Side-chain substitutions in a nanobody against a Micromonospora anti-sigma factor antagonist

A helix-borne glutamate marked one side of the modelled binding site on the target, an anti-sigma factor antagonist from Micromonospora. Beside its helix lay a short strand, preceded by an N-terminal tail rich in proline and glycine.

The target sequence was: MQLPTPGEGSGRVVLAPVGDLDIATVPGLERTLDEALGRVGLLEIVVDLSAVTFLDSTAVAALLRGAAEAVGRGATLRLIDPQPVVSRVLRITAVGRLLGLPDDHGDRPPGVADPAPWRR

The starting nanobody sequence was: QVQLVESGGGLVQPGGSLRLSCAASGRTFGEHGMNWVRQPPGKGLEWVSGINPLGLVLTYADSVEGRFTIIRDNDKKMVYLQMTSLKTEDTAVYYCARTNPVTGELEYEGQGTQVTVSS

The two are predicted to dock like this:
């Protein structure tokens, strides 16, 4: 039976990192970004943050570098579904809006604490 | 090569959901990317979805994007395809396939599992 070529029918790649994204784990994230960026016909990288429990500045920098490289290849990178603590980091740094998260997605659920007004 | 056994197929109405399972044997399961491919009636095989060895890089054919989710459990040597919002054009025999890590070619040996989407 003749088998098809994997991945050639989609321009979208989903990255689903798990756990803390920090200086100790960023090399793994960078390897998945490199795998996605190497795919023929790439149009979009979607980073699913639903299993990510922590995100530090090293990981933010890696995501921004990946996004810049995606643009250089005619593609985009966007983030989806951050947990509340990660969503706050992305909102405060404005990286969430830059990488496709809606402004209201970055807020905590109502009744937890009043969100600070964003000035930048 | 490893033995791959698909299951979970069946008859479902349009708009319905189904989860396919692929049980693998052999100690090298975690070293391979895994894929779902399907063969609609009277047509050739088409690639559906893929997942890398660690389960961190996921890909989907345009026709199933947003409706299907590929999942793997390396401890249990299982791959799943969660299908939602099923359409009649999803009717096919579904096969689980490994990605050869050197050549990138798909390898499969299962019988497949029939999914029929019909009102």
């Amino acid at each position: 039976m003749q088998l098809p070529t994997p991945g050639e029918g989609s321009g979208r790649v989903v990255l689903a990192p798990v756990g803390d994204l920090d200086i100790a784990t960023v090399p793994g994230l960078e390897r998945t970004l490199d795998e996605a960026l190497g795919r023929v016909g790439l149009l979009e990288i979607v980073v699913d943050l639903s299993a990510v429990t922590f995100l530090d500045s090293t990981a933010v920098a890696a995501l921004l570098r990946g996004a810049a490289e995606a643009v250089g290849r005619g593609a985009t990178l966007r983030l989806i579904d951050p947990q509340p603590v990660v969503s706050r980091v992305l909102r405060i740094t404005a990286v969430g809006r830059l990488l496709g998260l809606p402004d209201d997605h970055g807020d905590r659920p109502p009744g937890v604490a009043d969100p600070a007004p964003w000035r930048r | 090569q490893v033995q791959l056994v698909e299951s979970g197929g069946g008859l479902v109405q349009p708009g319905g959901s189904l989860r396919l399972s692929c049980a693998a044997s052999g100690r090298t399961f975690g070293e391979h990317g895994m894929n779902w491919v399907r063969q609609p009636p009277g047509k050739g095989l088409e690639w559906v979805s893929g997942i890398n060895p660690l389960g961190l890089v996921l890909t989907y054919a345009d026709s199933v994007e947003g409706r299907f989710t590929i999942i793997r459990d390396n401890d249990k040597k299982m791959v799943y395809l969660q299908m939602t919002s099923l359409k009649t054009e999803d009717t096919a025999v579904y096969y689980c396939a490994r990605t050869n890590p050197v050549t990138g070619e798909l390898e499969y040996e299962g019988q497949g599992t029939q999914v029929t989407v019909s009102s």

Every structure and every effect on binding described here was computed rather than measured. Residues are numbered sequentially along each chain, without an antibody numbering scheme.

In the starting model, binder Asn52 hydrogen-bonded to that glutamate, target Glu35. In the binder's second complementarity-determining region (CDR2), Leu56 and Leu58 paired backbone to backbone with Ala16 and Val14 of the target strand, and further along, binder Glu65 formed a salt bridge with target Arg12. The target's tail lay across binder Val37, Leu45, Trp47, Tyr95, Leu106 and Tyr108. Each trial modified the best design so far, called the incumbent, and was compared with it.

The first trial changed binder Thr59 to Gln, at the end of CDR2. Next to the incumbent, the variant was predicted to bind far worse. Threonine had rested against target Val13 and Arg39, whereas the glutamine variant could not be placed reliably on the target. With the neighbouring residues as they then stood, a longer, more flexible side chain may have been unable to replace that compact packing.

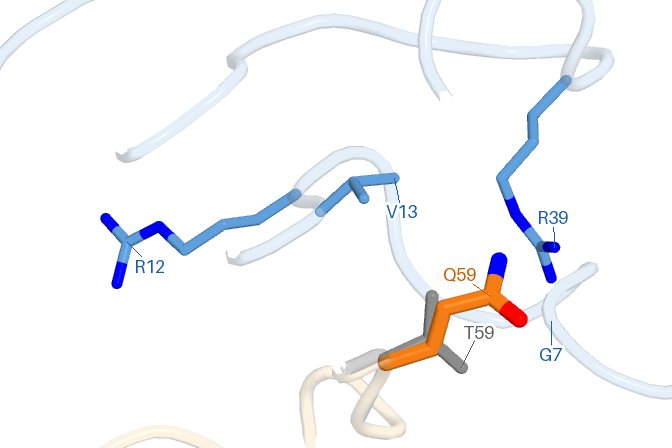
Thr59 to Gln, laid onto the earlier pose, with the old side chain in gray, the new one in orange, and target Gly7, Arg12, Val13 and Arg39 in blue. The close-ups each come from a single predicted structure, whose polar contacts are dashed; the description keeps to bonds found in a majority of the models.

Binder Asn35 to Arg, just after CDR1, amounted to a large downgrade in predicted binding. Asparagine had only grazed target Pro6, and with arginine no dependable complex emerged. A long, charged side chain was probably hard to accommodate where the tail crossed the nanobody.

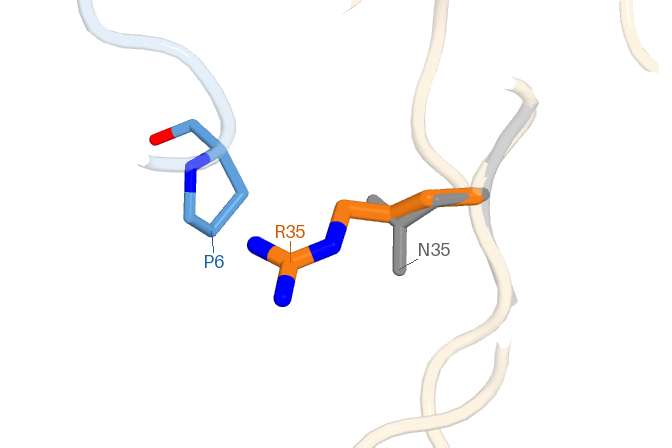
Asn35 to Arg, superimposed on the earlier pose, beside target Pro6.

The third trial combined Leu106 to Phe with Glu107 to Trp in the binder's CDR3. By the calculations, the pair appeared to compromise binding severely. Leucine had lain against target Leu3 and Pro6, and glutamate had just brushed Leu3, but the variant's position was uncertain. The aromatic rings may have crowded the tail, although neither substitution could be blamed individually.

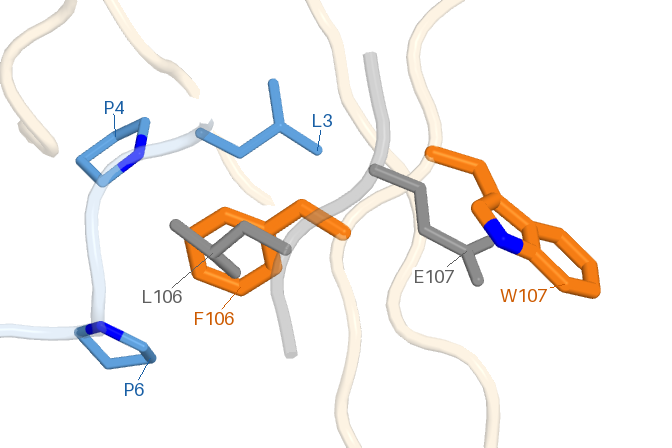
Leu106 to Phe and Glu107 to Trp, with target Leu3, Pro4 and Pro6.

For this binder, Asn52 to Lys in CDR2 greatly hindered predicted binding. Asparagine's hydrogen bond to target Glu35 gave way to a model with no trustworthy arrangement of the partners. Lysine could in principle have paired with the carboxylate, so the result suggested that length and geometry mattered more here than complementary charge.

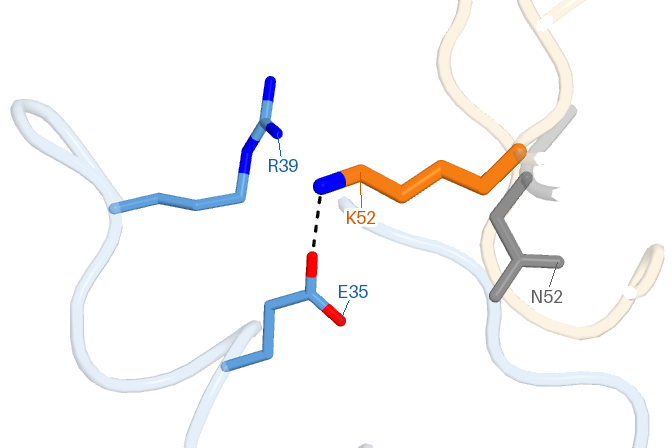
Asn52 to Lys, with target Glu35 and Arg39.

Binder Gly104 to Phe, in CDR3, left predicted affinity far below the incumbent's. Glycine had made no consistent contact with the target, and the variant gave no credible complex, so contacts did not explain the loss. The loop may have needed a backbone conformation that glycine adopts more easily than other residues.

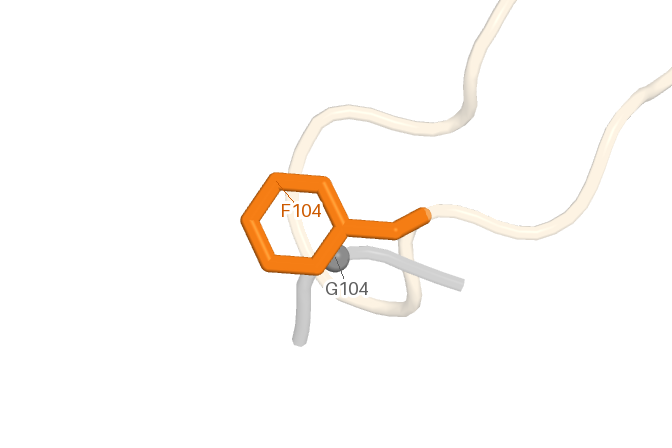
Gly104 to Phe, with no target residue near enough to be drawn.

With binder Asn35 to Val in place, modelled binding fell steeply. Where asparagine had lightly touched target Pro6, no contacts could be assigned with confidence. Since a small hydrophobic residue fared badly, as a large charged one had, asparagine's polar amide may have helped to organize the nanobody surface under the tail.

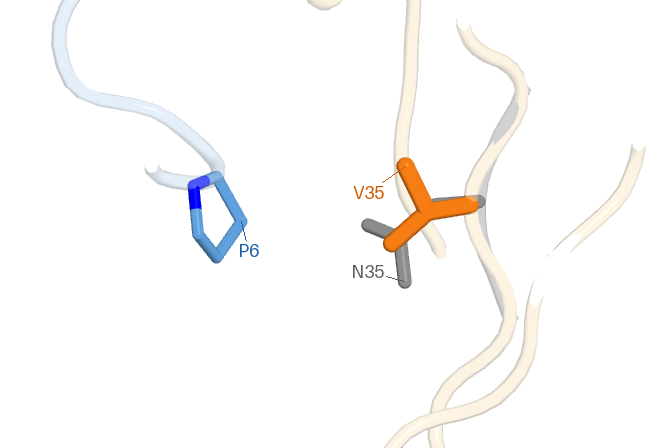
Asn35 to Val, laid onto the earlier pose, near target Pro6.

The seventh trial changed binder Val57 to Leu, in CDR2. Compared with the incumbent, still the starting design, this variant was predicted to bind better. Valine had packed against target Leu15, Thr32 and Glu35. Leucine kept Leu15 and Glu35, gave up Thr32, and reached Val13 on the strand and Ala36 on the helix, while binder Leu106 picked up target Pro4. The extra carbon probably let the side chain fill the space between strand and helix more completely. Leu57 was carried forward.

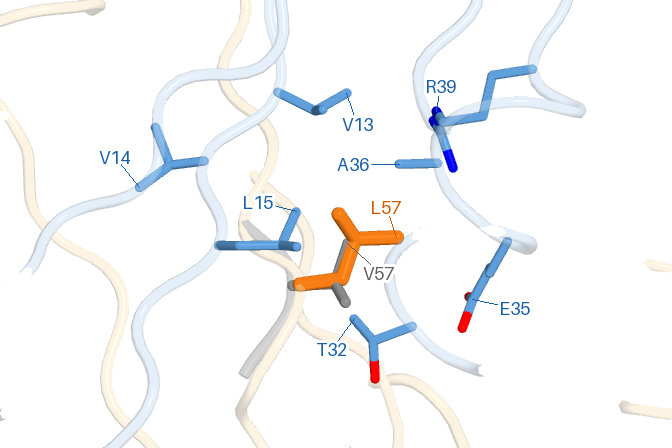
Val57 to Leu, among target Val13, Leu15, Thr32, Glu35 and Ala36.

Binder Asn52 to Asp represented a major downgrade in computed binding. The incumbent's hydrogen bond to target Glu35 had no counterpart, as the variant found no convincing orientation. Aspartate has nearly the shape of asparagine but replaces a hydrogen-bond donor with a negative charge, which probably repelled the glutamate.

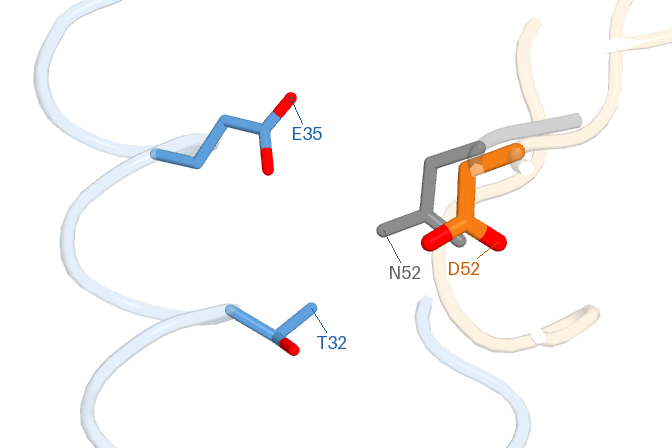
Asn52 to Asp, with target Thr32 and Glu35.

The ninth trial paired binder Asn52 to Gln with Leu57 to Tyr, and in the predictions the combination appeared to weaken binding greatly. The complex became too uncertain to show what replaced asparagine's bond to target Glu35 or leucine's packing between strand and helix. Glutamine may have carried its amide too far out, or tyrosine may have been too bulky, but this trial could not separate the effects.

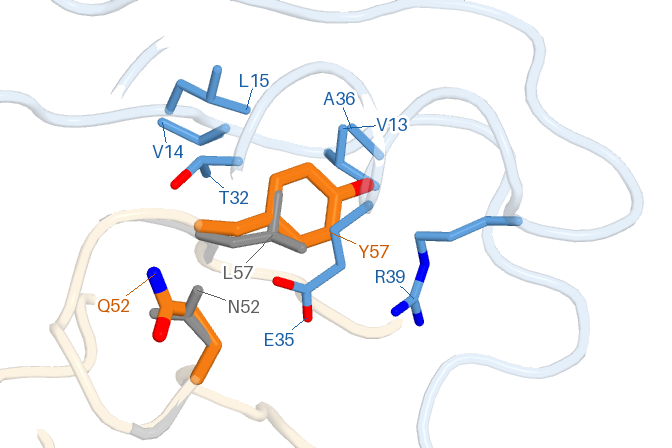
Asn52 to Gln and Leu57 to Tyr, overlaid on the earlier pose, with target Val13, Leu15, Thr32, Glu35 and Ala36.

In this binder, Asn35 to Val together with Leu58 to Phe strongly hindered expected binding. Leu58 had hydrogen-bonded to the backbone of target Val14 and packed against Val14 and Ala16, while Asn35 had skimmed target Pro6. The variant had no well-defined placement. Valine at position 35 had already been very damaging alone in the starting design, so little could be concluded about phenylalanine.

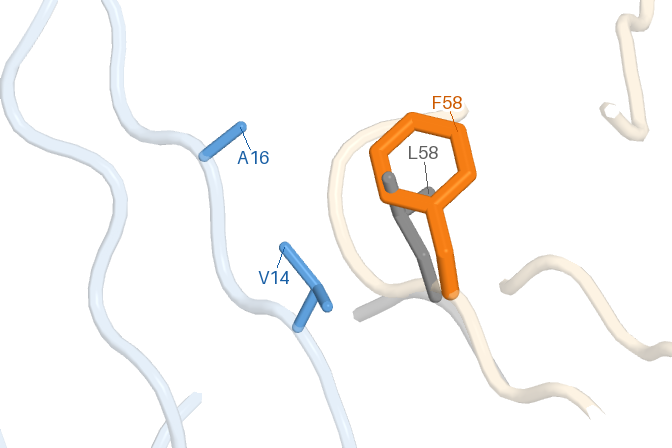
Leu58 to Phe, with target Val14 and Ala16.

After the substitution of binder Asn52 to Ser, predicted affinity was much diminished relative to the incumbent. The complex could still be modelled, but serine made no persistent target contact, and binder Leu106 lost its contact with target Pro4. Serine can donate a hydrogen bond, yet it was probably too short to reach target Glu35 as asparagine had.

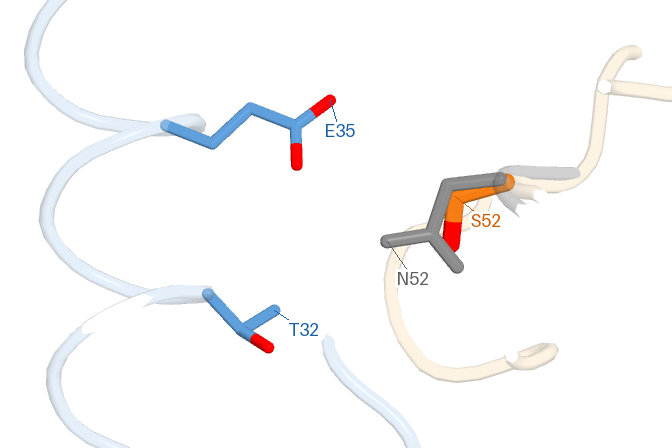
Asn52 to Ser, with target Thr32 and Glu35.

With binder Leu57 to Tyr as the only substitution, computed binding dropped sharply. Leucine had nestled among target Val13, Leu15, Glu35 and Ala36, whereas the tyrosine variant could not be positioned with any assurance. A space that accepted valine and favored leucine was probably too tight for a rigid ring. Tyrosine alone could therefore have accounted for the ninth trial, leaving the effect of Gln52 unresolved.

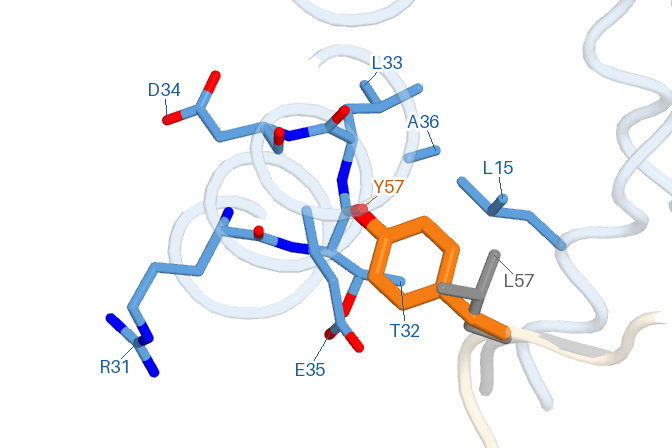
Leu57 to Tyr, laid onto the earlier pose, with target Leu15 and the stretch from Arg31 to Ala36.

The thirteenth trial changed binder Tyr108 to Phe, at the end of CDR3. The variant was predicted to bind about as well as the incumbent. Either ring rested on target Leu3, suggesting that the hydroxyl contributed little. Binder Leu45 lost its contact with target Leu3, and binder Leu106 its contact with target Pro4, at no evident cost. In the absence of a gain, Tyr108 stayed.

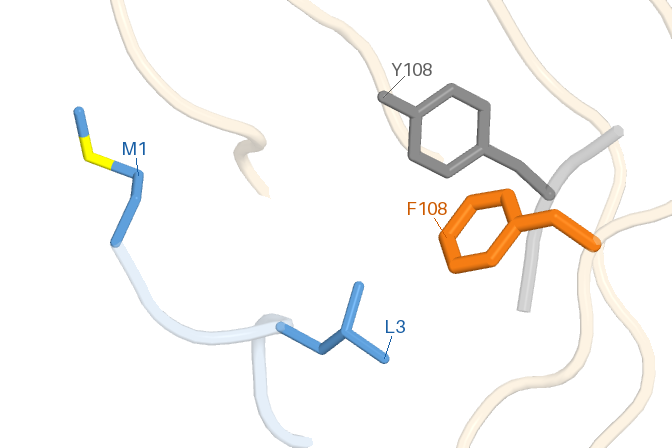
Tyr108 to Phe, with target Met1 and Leu3.

Binder Leu58 to Met could be regarded as neutral for predicted binding. Methionine preserved the backbone hydrogen bond to target Val14 and the packing against Val14 and Ala16. Nearby, binder Asn52 gained packing against target Glu35, and binder Leu56 lost touch with target Thr32. A flexible hydrophobic side chain of similar size apparently served the strand equally well, and Leu58 was retained.

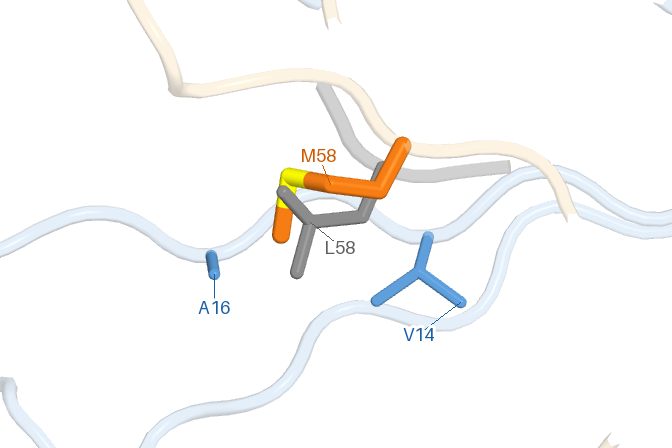
Leu58 to Met, with target Val14 and Ala16.

The fifteenth trial returned to binder Thr59 to Gln, now in the design carrying Leu57. According to the models, it appeared to boost binding. Threonine in this incumbent had packed only against target Val13. Glutamine kept that contact, reached target Ser10 and hydrogen-bonded to target Arg39, whose guanidinium group is a natural partner for an amide oxygen. Binder Leu57 gained contact with target Thr32 as binder Leu56 lost it, and binder Leu45 parted from target Leu3.

The same substitution had been very unfavorable in the first trial, and the two backgrounds differed only at position 57. Leucine may have seated CDR2 in a way that allowed glutamine to use its reach, an example of one residue's value depending on another. Gln59 joined Leu57 in the incumbent.

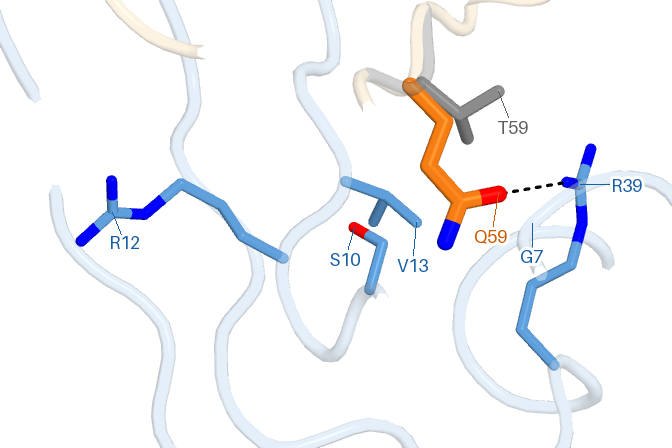
Thr59 to Gln, with target Gly7, Ser10, Arg12, Val13 and Arg39.

For this binder, Tyr108 to Trp made little difference to expected binding. Tryptophan maintained the contact with target Leu3 and extended to Met1. The added contact, at the very end of a presumably mobile tail, may have been worth little, and the incumbent kept its tyrosine.

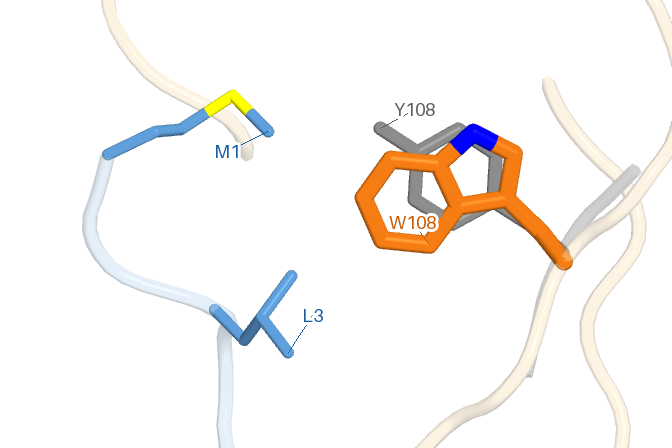
Tyr108 to Trp, with target Met1 and Leu3.

The seventeenth trial combined binder Leu56 to Ile with Leu58 to Ile, and predicted affinity was diminished against the incumbent. Position 56 kept its backbone hydrogen bond to target Ala16 and gained packing against target Leu15, Ala16, Pro17 and Thr32. Position 58 kept its backbone bond to target Val14 but no longer packed against that residue. Isoleucine branches closer to the backbone than leucine, which may have spoiled that fit, although this trial alone could not assign the loss.

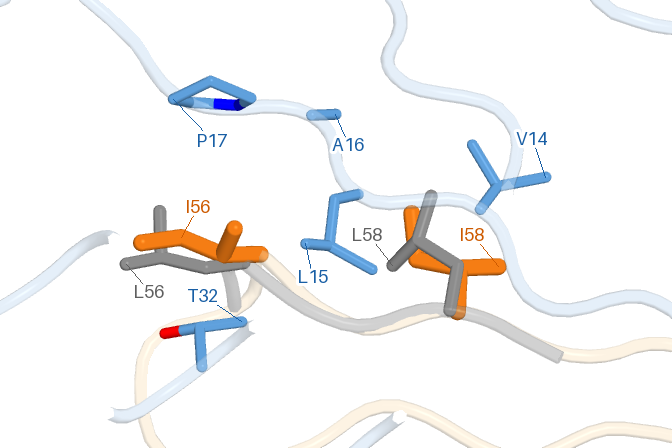
Leu56 to Ile and Leu58 to Ile, with target Val14, Leu15, Ala16, Pro17 and Thr32.

With only binder Leu56 to Ile in place, modelled binding stayed about level. Isoleucine again kept the backbone bond and added packing against target Leu15, Ala16, Pro17 and Thr32, while binder Leu57 lost its contact with Thr32. The broader contact brought no net benefit, and the substitution was not adopted. By comparison, the preceding loss pointed to Ile58, at least when Ile56 was present.

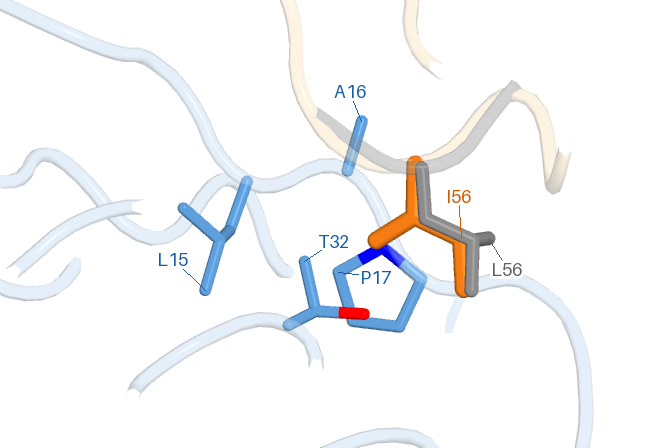
Leu56 to Ile, with target Leu15, Ala16, Pro17 and Thr32.

The nineteenth trial combined binder Leu56 to Asp with Val102 to Glu, the latter in CDR3. Next to the incumbent, the variant was predicted to bind better. Aspartate preserved the backbone bond to target Ala16 and both packed against and hydrogen-bonded to target Thr32, whose hydroxyl is a suitable donor for a carboxylate. Neither valine nor glutamate at position 102 made a lasting target contact. The new hydrogen bond was thus a plausible explanation, but neither substitution was tested alone, and the gain belonged to the pair. Both were carried forward.

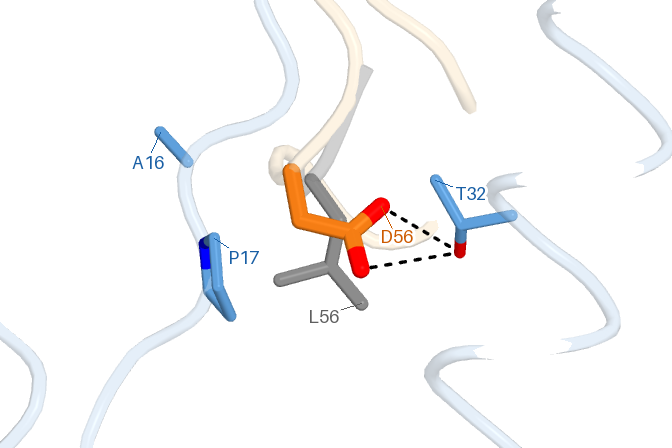
Leu56 to Asp, with target Ala16, Pro17 and Thr32.

The best design overall therefore contained Leu56 to Asp, Val57 to Leu, Thr59 to Gln and Val102 to Glu. It was predicted to bind far better than the starting nanobody, and its interface was modelled with confidence.

Its sequence was: QVQLVESGGGLVQPGGSLRLSCAASGRTFGEHGMNWVRQPPGKGLEWVSGINPLGDLLQYADSVEGRFTIIRDNDKKMVYLQMTSLKTEDTAVYYCARTNPETGELEYEGQGTQVTVSS

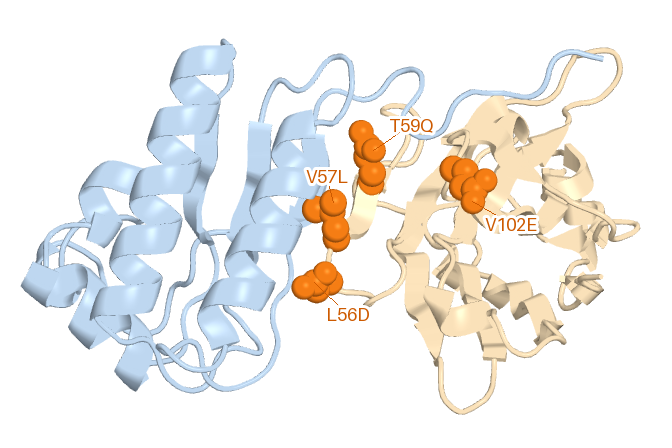
The whole final complex, with the target in pale blue, the binder in pale orange, and the side chains that differ from the start as orange spheres.

Taken together, the predictions favored a binder whose CDR2 paired with the target strand through the backbones of positions 56 and 58 while its side chains reached toward the helix. At binder position 52 they favored asparagine, a neutral donor of suitable length for target Glu35, and at 57 leucine, spanning strand and helix. Position 58 accepted leucine or methionine against target Val14. Glutamine at 59, bonded to target Arg39, was favored only with Leu57 present. Aspartate at 56, bonded to target Thr32, was favored in company with binder Glu102.

Around this core, binder Glu65 formed a salt bridge with target Arg12, and binder Tyr60 made a backbone hydrogen bond to target Ser10. The target's tail lay on a largely hydrophobic surface formed by binder Val37, Leu45, Trp47, Leu106 and position 108, where tyrosine, phenylalanine and tryptophan served about equally.

The predictions argued against lysine, aspartate or serine at binder position 52, tyrosine at 57, isoleucine at 58 alongside Ile56, and the combination of Phe106 with Trp107. They also favored keeping binder Asn35 and Gly104, where every replacement tried was costly even though the original residues made little or no contact with the target.